# Side-chain changes in a minibinder against a Nemorhina BTB domain-containing protein

The starting design is an 89-residue helical minibinder that rests two of its helices against the target, a BTB domain-containing protein from Nemorhina.

Target sequence: MHQQFILSRSCELTQASFDALNEMRKQNVLCDVTLLVNNMEIPGHKAVLASYSPYFCAMFTESQQDRIILQGVDPHALKLLIEYLYTSTLEINKENVVDLLTAANLLQLTDVRDACCDYLRTQ

Starting binder sequence: NPLEEMLPVVYDIAVRIMKRLSKKKLARYERAVRAEGDENVLAAFLKAKSMAETGTKFRAETTDEAAQNIELTAALKALKIAMKVESEN

Computed backbone of the complex, before any changes:
């Protein structure tokens, strides 16, 4: 008699894996891309960035660029969006909403654009 | 669709802010916009000002995505200045 044993991880353990990837990002561990905005360098993992951002997905499938210059976006807003791609958590407030909307438009992050517009409508 | 949806929202917010600014703050807002030296930002500001004065709603002037993106970028810059002016003492 042959038997199978299937182990499945919970959704919370999957988020722990992305949290570990986010800590690796902050420590520049196993990163394969660097985003350059103004004089700031933001390291990251192409697979994570491309998995949610159509902008990065198109860019990384078209070329082997490891250093990406981004213009016209606020560096702090971009850092928040990069962290959002790993954590699924984003704080939108009066101080950052316009900068976030500008950066989310570039990255084609539809859910962030919608959230920023919703925030602005309530103000 | 995204650019066409966002421009009316940004302009509506800008108009709402302009209507609640005091006359002194509105003058400060215009001076700050003109100090930017960016023709696109000034154009977006003047469009919102005209909408606020006449009660007209946003009307798309082109279907060209590049032109719409330039206008959106400028409108967002103008909006950021308005929000900063509104928050000042």
């Amino acid at each position: 008699m042959h038997q199978q044993f299937i182990l499945s991880r919970s959704c919370e353990l999957t988020q722990a894996s992305f949290d570990a990837l986010n800590e690796m990002r902050k420590q520049n561990v196993l990163c394969d891309v660097t985003l350059l905005v103004n004089n700031m360098e933001i390291p990251g993992h192409k697979a994570v960035l491309a998995s949610y951002s159509p902008y990065f997905c198109a860019m990384f499938t078209e070329s082997q660029q490891d250093r990406i210059i981004l213009q016209g976006v606020d560096p702090h807003a971009l850092k928040l969006l990069i962290e959002y791609l790993y954590t699924s958590t984003l704080e939108i407030n009066k101080e950052n909403v316009v900068d976030l909307l500008t950066a989310a438009n570039l990255l084609q992050l539809t859910d962030v654009r919608d959230a920023c517009c919703d925030y602005l409508r309530t103000q | 669709n995204p650019l066409e949806e966002m421009l009316p929202v940004v302009y509506d917010i800008a108009v709402r802010i302009m209507k609640r600014l005091s006359k002194k703050k509105l003058a400060r807002y215009e001076r700050a916009v003109r100090a930017e030296g960016d023709e696109n930002v000034l154009a977006a500001f003047l469009k919102a000002k005209s909408m606020a004065e006449t009660g007209t709603k946003f009307r798309a002037e082109t279907t060209d995505e590049a032109a719409q993106n330039i206008e959106l970028t400028a409108a967002l810059k103008a909006l950021k200045i308005a929000m900063k002016v509104e928050s000042e003492n």

On binder helix 1, Met6, Val9 and Ile13 cover a surface formed by target Leu101, Arg113, Cys117, Leu120 and Arg121. Binder Arg16 and Arg20 hydrogen-bond to the backbone of target Arg121 and Gln123, respectively, at the chain's end. On binder helix 4, Leu76, Leu79 and Met83 lie over target Lys94, Val98, Leu101, Thr102 and Leu120. Binder Asn69 hydrogen-bonds to target Asn105, and binder Lys80 forms a salt bridge with target Asp99.

All structures and binding outcomes here are predictions, with no measurements behind them. Each round mutates the baseline, the best design so far, and is compared with it.

## Round 1: L3A/V9L

L3A/V9L leaves predicted binding about the same, and the baseline stays. In binder helix 1, Ala3 gives up Leu3's marginal contact with target Asn105. Leu9 keeps Val9's contact with target Cys117 but not Arg121, while binder Glu5 gains a salt bridge to target Arg113. These small changes may offset one another.

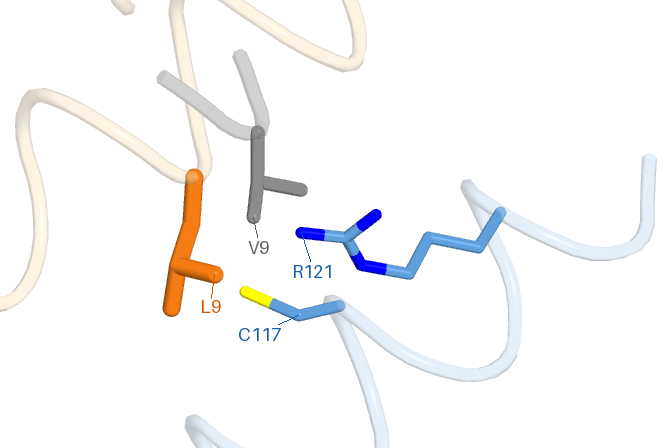
V9L beside target Cys117 and Arg121, with the old side chain gray, the new one orange and target residues blue. Each close-up shows one of several predicted models, with close polar atoms joined by dashes; the description keeps to bonds found in a majority of the models.

## Round 2: T63S

T63S is expected neither to help nor to hurt, and is not retained. Neither side chain makes lasting target contact from this binder loop, so losing a methyl group probably matters little.

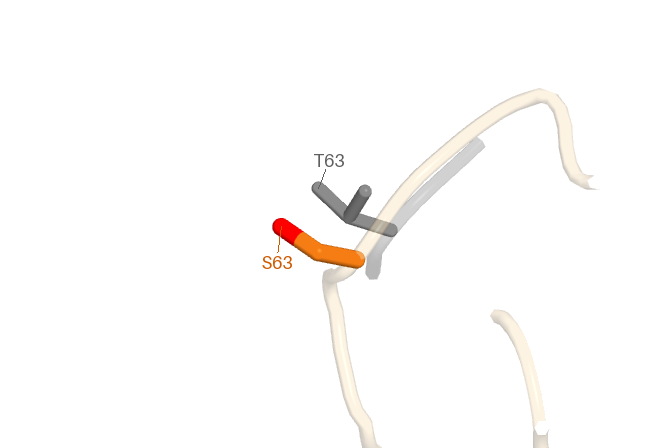
T63S, with no target residue close enough to draw.

## Round 3: L3R/L76M

With L3R/L76M, the binder is less likely to bind, by the model, so the baseline stands. Arg3 grazes target Gln108 instead of Asn105. In helix 4, Met76 keeps target Leu101 and Thr102 but trades Val98 for Asn105. Exchanging a nonpolar neighbor for a polar one may be costly, although the two mutations are not separated.

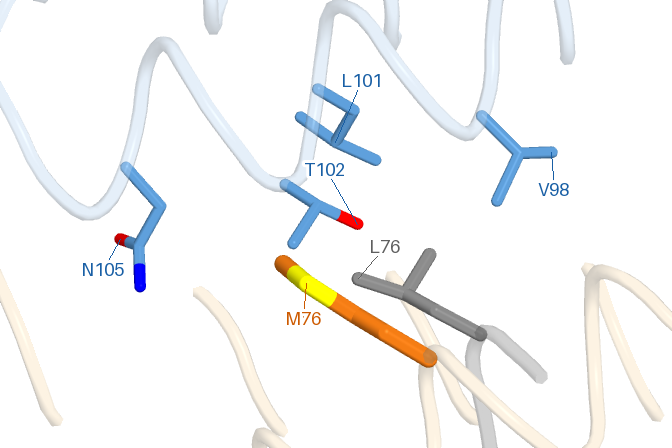
L76M with target Val98, Leu101, Thr102 and Asn105.

## Round 4: R16F/L76Q

R16F/L76Q is expected to hurt greatly and is discarded. The model cannot place this binder reliably, so its new contacts are unknown. Phenylalanine cannot supply Arg16's hydrogen bond to the target backbone, and glutamine puts a polar amide where Leu76 met target Val98 and Leu101. Either could contribute.

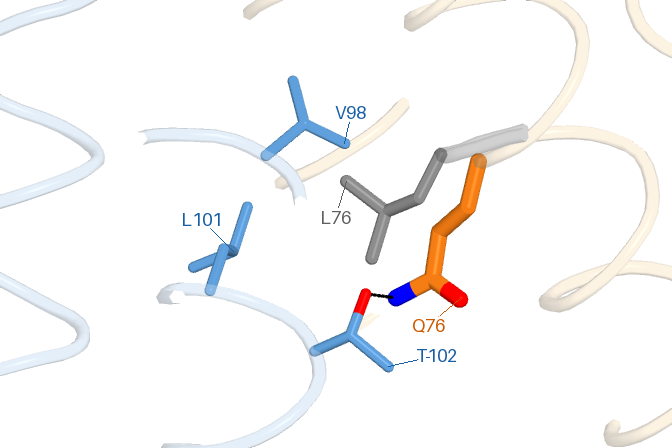
L76Q with target Val98, Leu101 and Thr102.

## Round 5: P8A/E30K

P8A/E30K makes the design far more likely to bind, by the model, and becomes the baseline. Neither position, in binder helices 1 and 2 respectively, holds a target contact before or after. Elsewhere, binder Val9 gains target Leu120, Ile13 gains Gln123, and Arg16 adds a hydrogen bond to the Leu120 backbone, while Met6 loses Leu101.

Alanine suits a helix better than proline does, so helix 1 may sit more favorably. The charge reversal at position 30 could also matter, and neither mutation can take the credit alone.

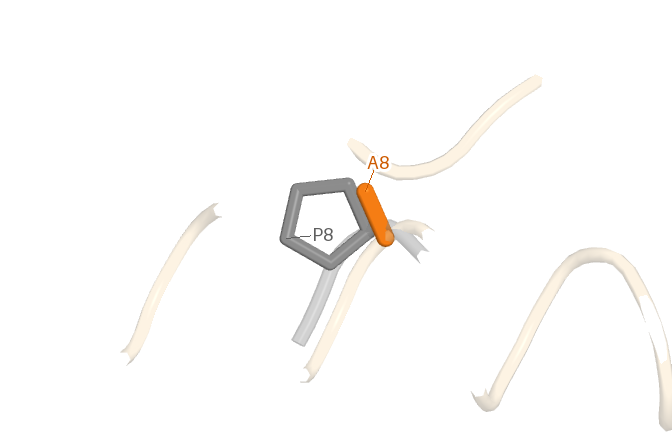
P8A, with no target residue near enough to show.

## Round 6: V9A

V9A is expected to hurt badly and is dropped. Val9 nestles against target Cys117, Leu120 and Arg121, whereas Ala9 only brushes Cys117 and Arg121. The hydrogen bonds from binder Arg16 to target Leu120 and binder Asn69 to target Asn105 also disappear. A lone methyl group seems too small for this site.

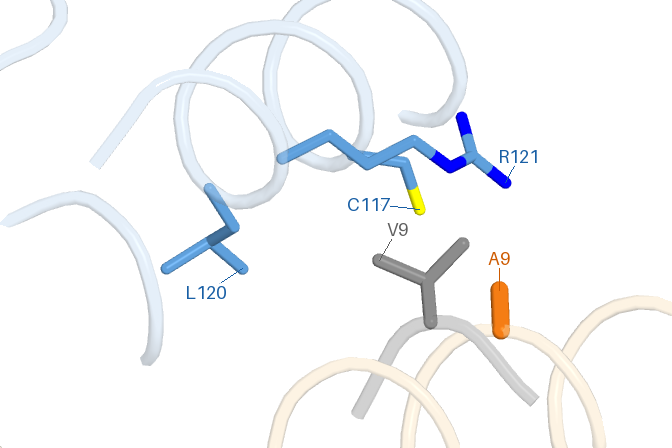
V9A with target Cys117, Leu120 and Arg121.

## Round 7: L72D/L76I

By the model, L72D/L76I is much less likely to bind, and the baseline holds. Binder position 72, in helix 4, only skims target Asn105 as either residue. Ile76 retains target Leu101 and Thr102 but loses Val98, and helix 1 loses contacts with target Leu120 and Gln123. Isoleucine's branching near the backbone, the new charge, or both may be responsible.

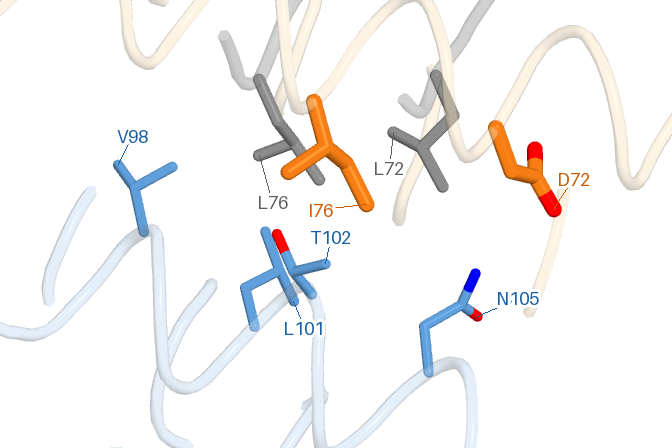
L76I and L72D with target Val98, Leu101, Thr102 and Asn105.

## Round 8: R16L

A large drop in the predicted likelihood of binding follows R16L, which is set aside. Arg16 hydrogen-bonds to the backbone of target Leu120 and Arg121, while Leu16 makes no stable contact. Binder Leu79 also loses target Leu120. Arginine's reach and hydrogen-bond donors appear important, consistent with round 4.

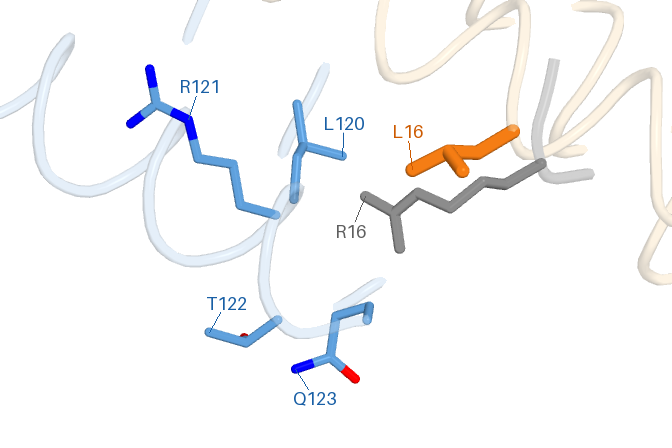
R16L with target Leu120, Arg121, Thr122 and Gln123.

## Round 9: M6Q/I13M

M6Q/I13M has little predicted effect and is not carried forward. Gln6 keeps Met6's contact with target Arg113 and adds a hydrogen bond to Asn105, while Met13, like Ile13, meets target Gln123. Binder Asn69 loses its own bond to Asn105, and Arg16 its bond to target Arg121. The new hydrogen bond may merely compensate for losses.

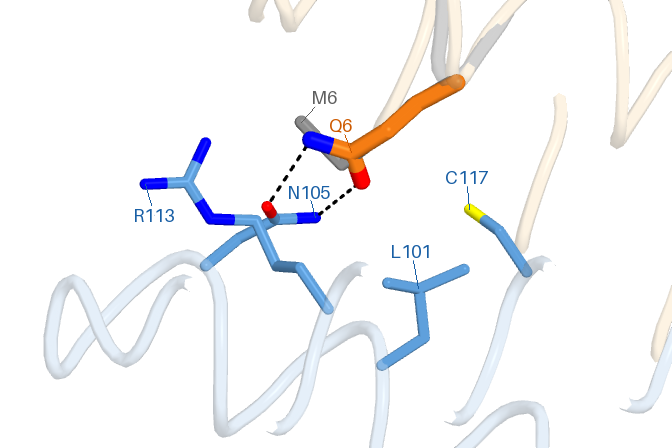
M6Q with target Leu101, Asn105, Arg113 and Cys117.

## Round 10: L76F

L76F leaves the binder far less likely to bind, by the model, and is rejected. Phe76 contacts target Leu101, Thr102 and Asn105 but not Val98, and helix 1 again loses contacts with target Leu120 and Gln123. This single mutation suggests that shape matters at position 76 as well as hydrophobicity: methionine and isoleucine also miss Val98.

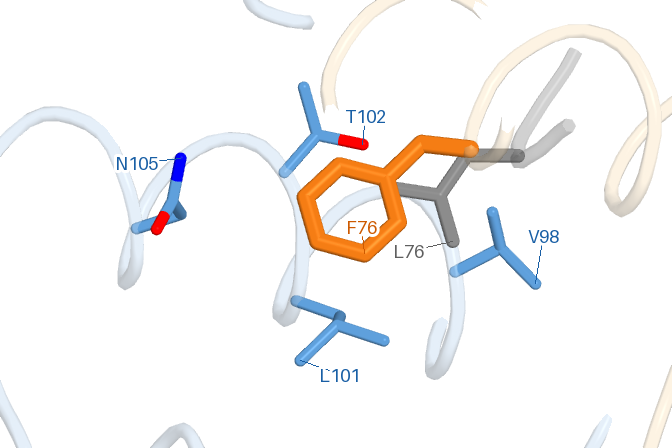
L76F with target Val98, Leu101, Thr102 and Asn105.

## Round 11: L76W/M83E

L76W/M83E is expected to hurt severely, so the baseline remains. No dependable binding arrangement emerges. Tryptophan may be too bulky for Leu76's site, while glutamate introduces charge where Met83 lightly touches target Lys94, Val97 and Val98. Their separate effects are unknown.

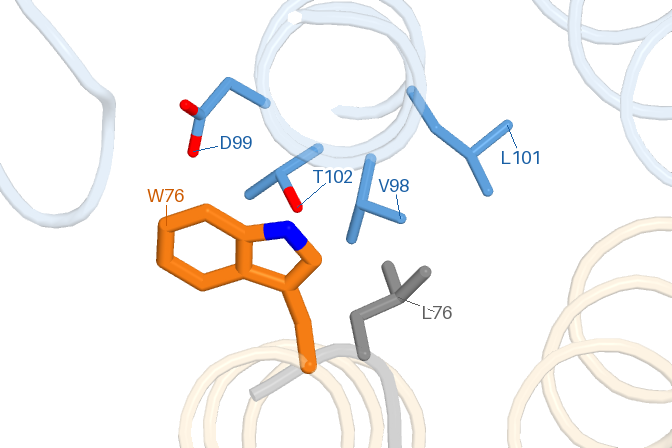
L76W with target Val98, Asp99, Leu101 and Thr102.

## Round 12: R20Y

The model makes R20Y much less likely to bind, and it is not kept. Tyr20 loses Arg20's hydrogen bond to the backbone of target Gln123 and finds no lasting replacement. Binder Arg16 also loses its backbone bonds, suggesting that the two arginines secure the target's chain end together.

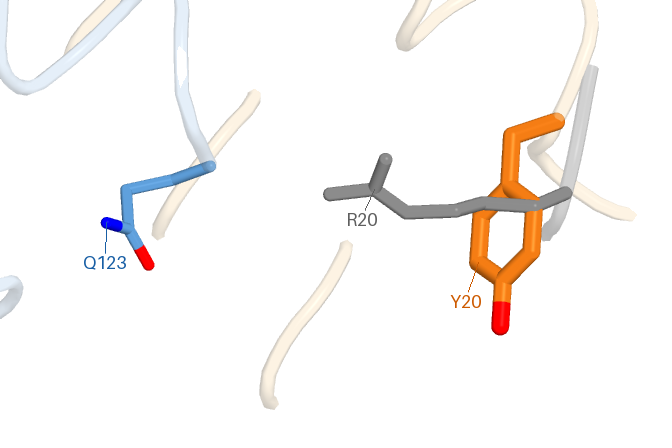
R20Y with target Gln123.

## Round 13: K80R

K80R is expected to hurt substantially and is passed over. Like Lys80, Arg80 lies against target Val98 and Asp99 and forms the salt bridge with Asp99. Binder Arg16 loses its bond to target Leu120, but the contacts do not readily explain so large a decline.

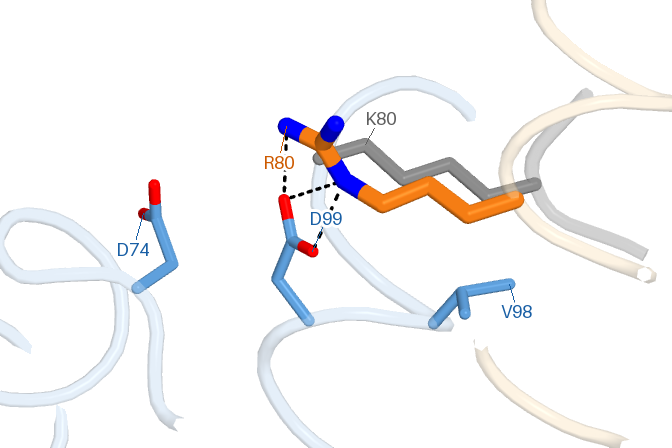
K80R with target Asp74, Val98 and Asp99.

## Round 14: E86V

With E86V, binding becomes far less likely by the model, and the baseline is unchanged. Glu86, late in binder helix 4, just reaches target Lys94, whereas Val86 has no persistent partner. Helix 1 loses contacts with target Leu120 and Gln123. Lost charge attraction may contribute, though so faint a contact is an incomplete explanation.

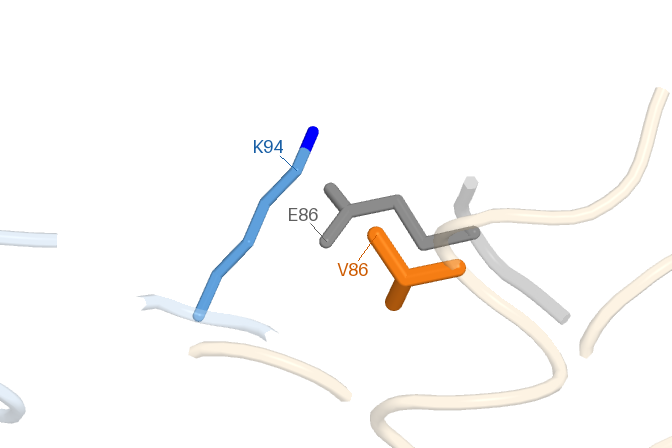
E86V with target Lys94.

## Round 15: V9N/E86D

V9N/E86D is expected to do considerable harm and is abandoned. Asn9 keeps target Cys117 and hydrogen-bonds to Arg121 but loses Leu120. The shorter Asp86 preserves the negative charge yet no longer reaches target Lys94. Polarity at position 9, reduced reach at position 86, or both could outweigh the new bond.

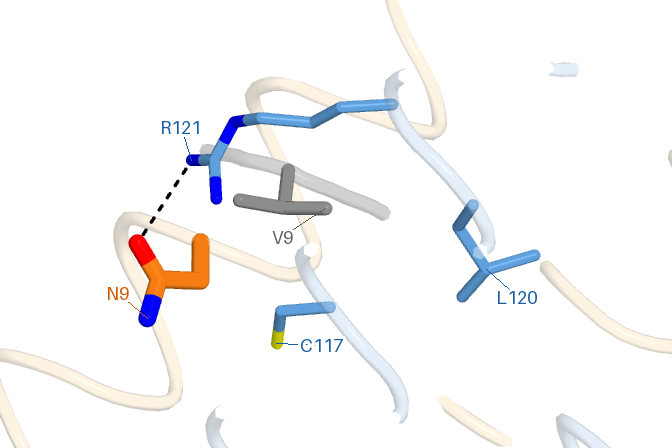
V9N with target Cys117, Leu120 and Arg121.

## Round 16: I13L

I13L is expected to help and becomes the baseline. Leu13 keeps Ile13's contact with target Gln123 and adds Leu120, while binder Glu5 gains a salt bridge to target Arg121. Branching farther from the backbone may let leucine reach the nonpolar Leu120, which neither isoleucine nor methionine does in the P8A/E30K background.

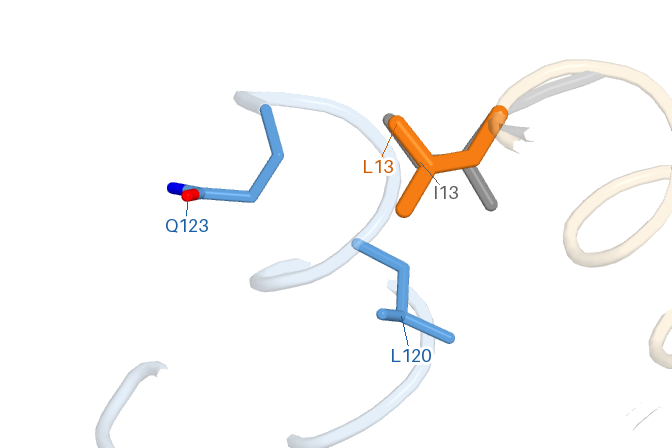
I13L with target Leu120 and Gln123.

## The P8A/I13L/E30K design

The best design overall carries P8A/I13L/E30K. By the model, it is far more likely to bind than the start, and its interface is predicted with confidence.

Final binder sequence: NPLEEMLAVVYDLAVRIMKRLSKKKLARYKRAVRAEGDENVLAAFLKAKSMAETGTKFRAETTDEAAQNIELTAALKALKIAMKVESEN

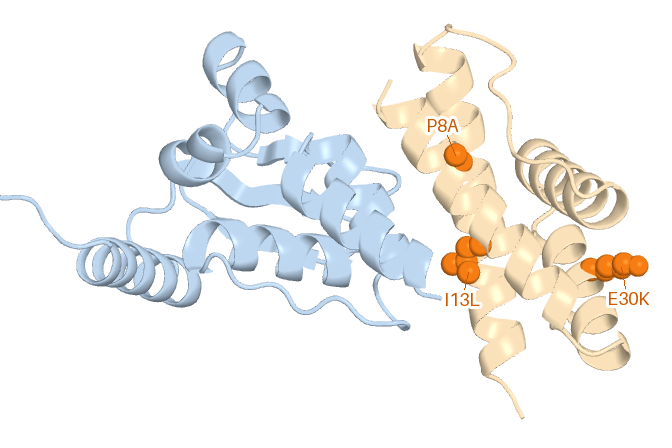
The whole final complex, with the target pale blue, the binder pale orange and side chains that differ from the start as orange spheres.

## What this target wants from a binder

The predictions favor closely fitted aliphatic side chains on binder helices 1 and 4. Leu76 covers target Val98, Leu101 and Thr102, and every design replacing it fares worse, although only phenylalanine is tested alone. Val9 and Leu13 meet around target Leu120, supported by Leu79. Position 9 appears to need nonpolar bulk, with leucine tolerated in an early paired change. Binder Met6 and Met83 extend the covered surface.

Around this core, the model favors Arg16 and Arg20 as long hydrogen-bond donors to the target's terminal backbone, lysine at position 80 opposite target Asp99, and glutamate at position 86 near target Lys94. Binder Glu5 and Asn69 add polar links to target Arg121 and Asn105. Ala8 and Lys30 are favored as a pair despite making no steady target contact.

The predictions argue against shrinking Val9, placing an aromatic ring at position 76 or replacing either anchoring arginine. They also warn against assuming that a swap is harmless because it preserves charge, as K80R does.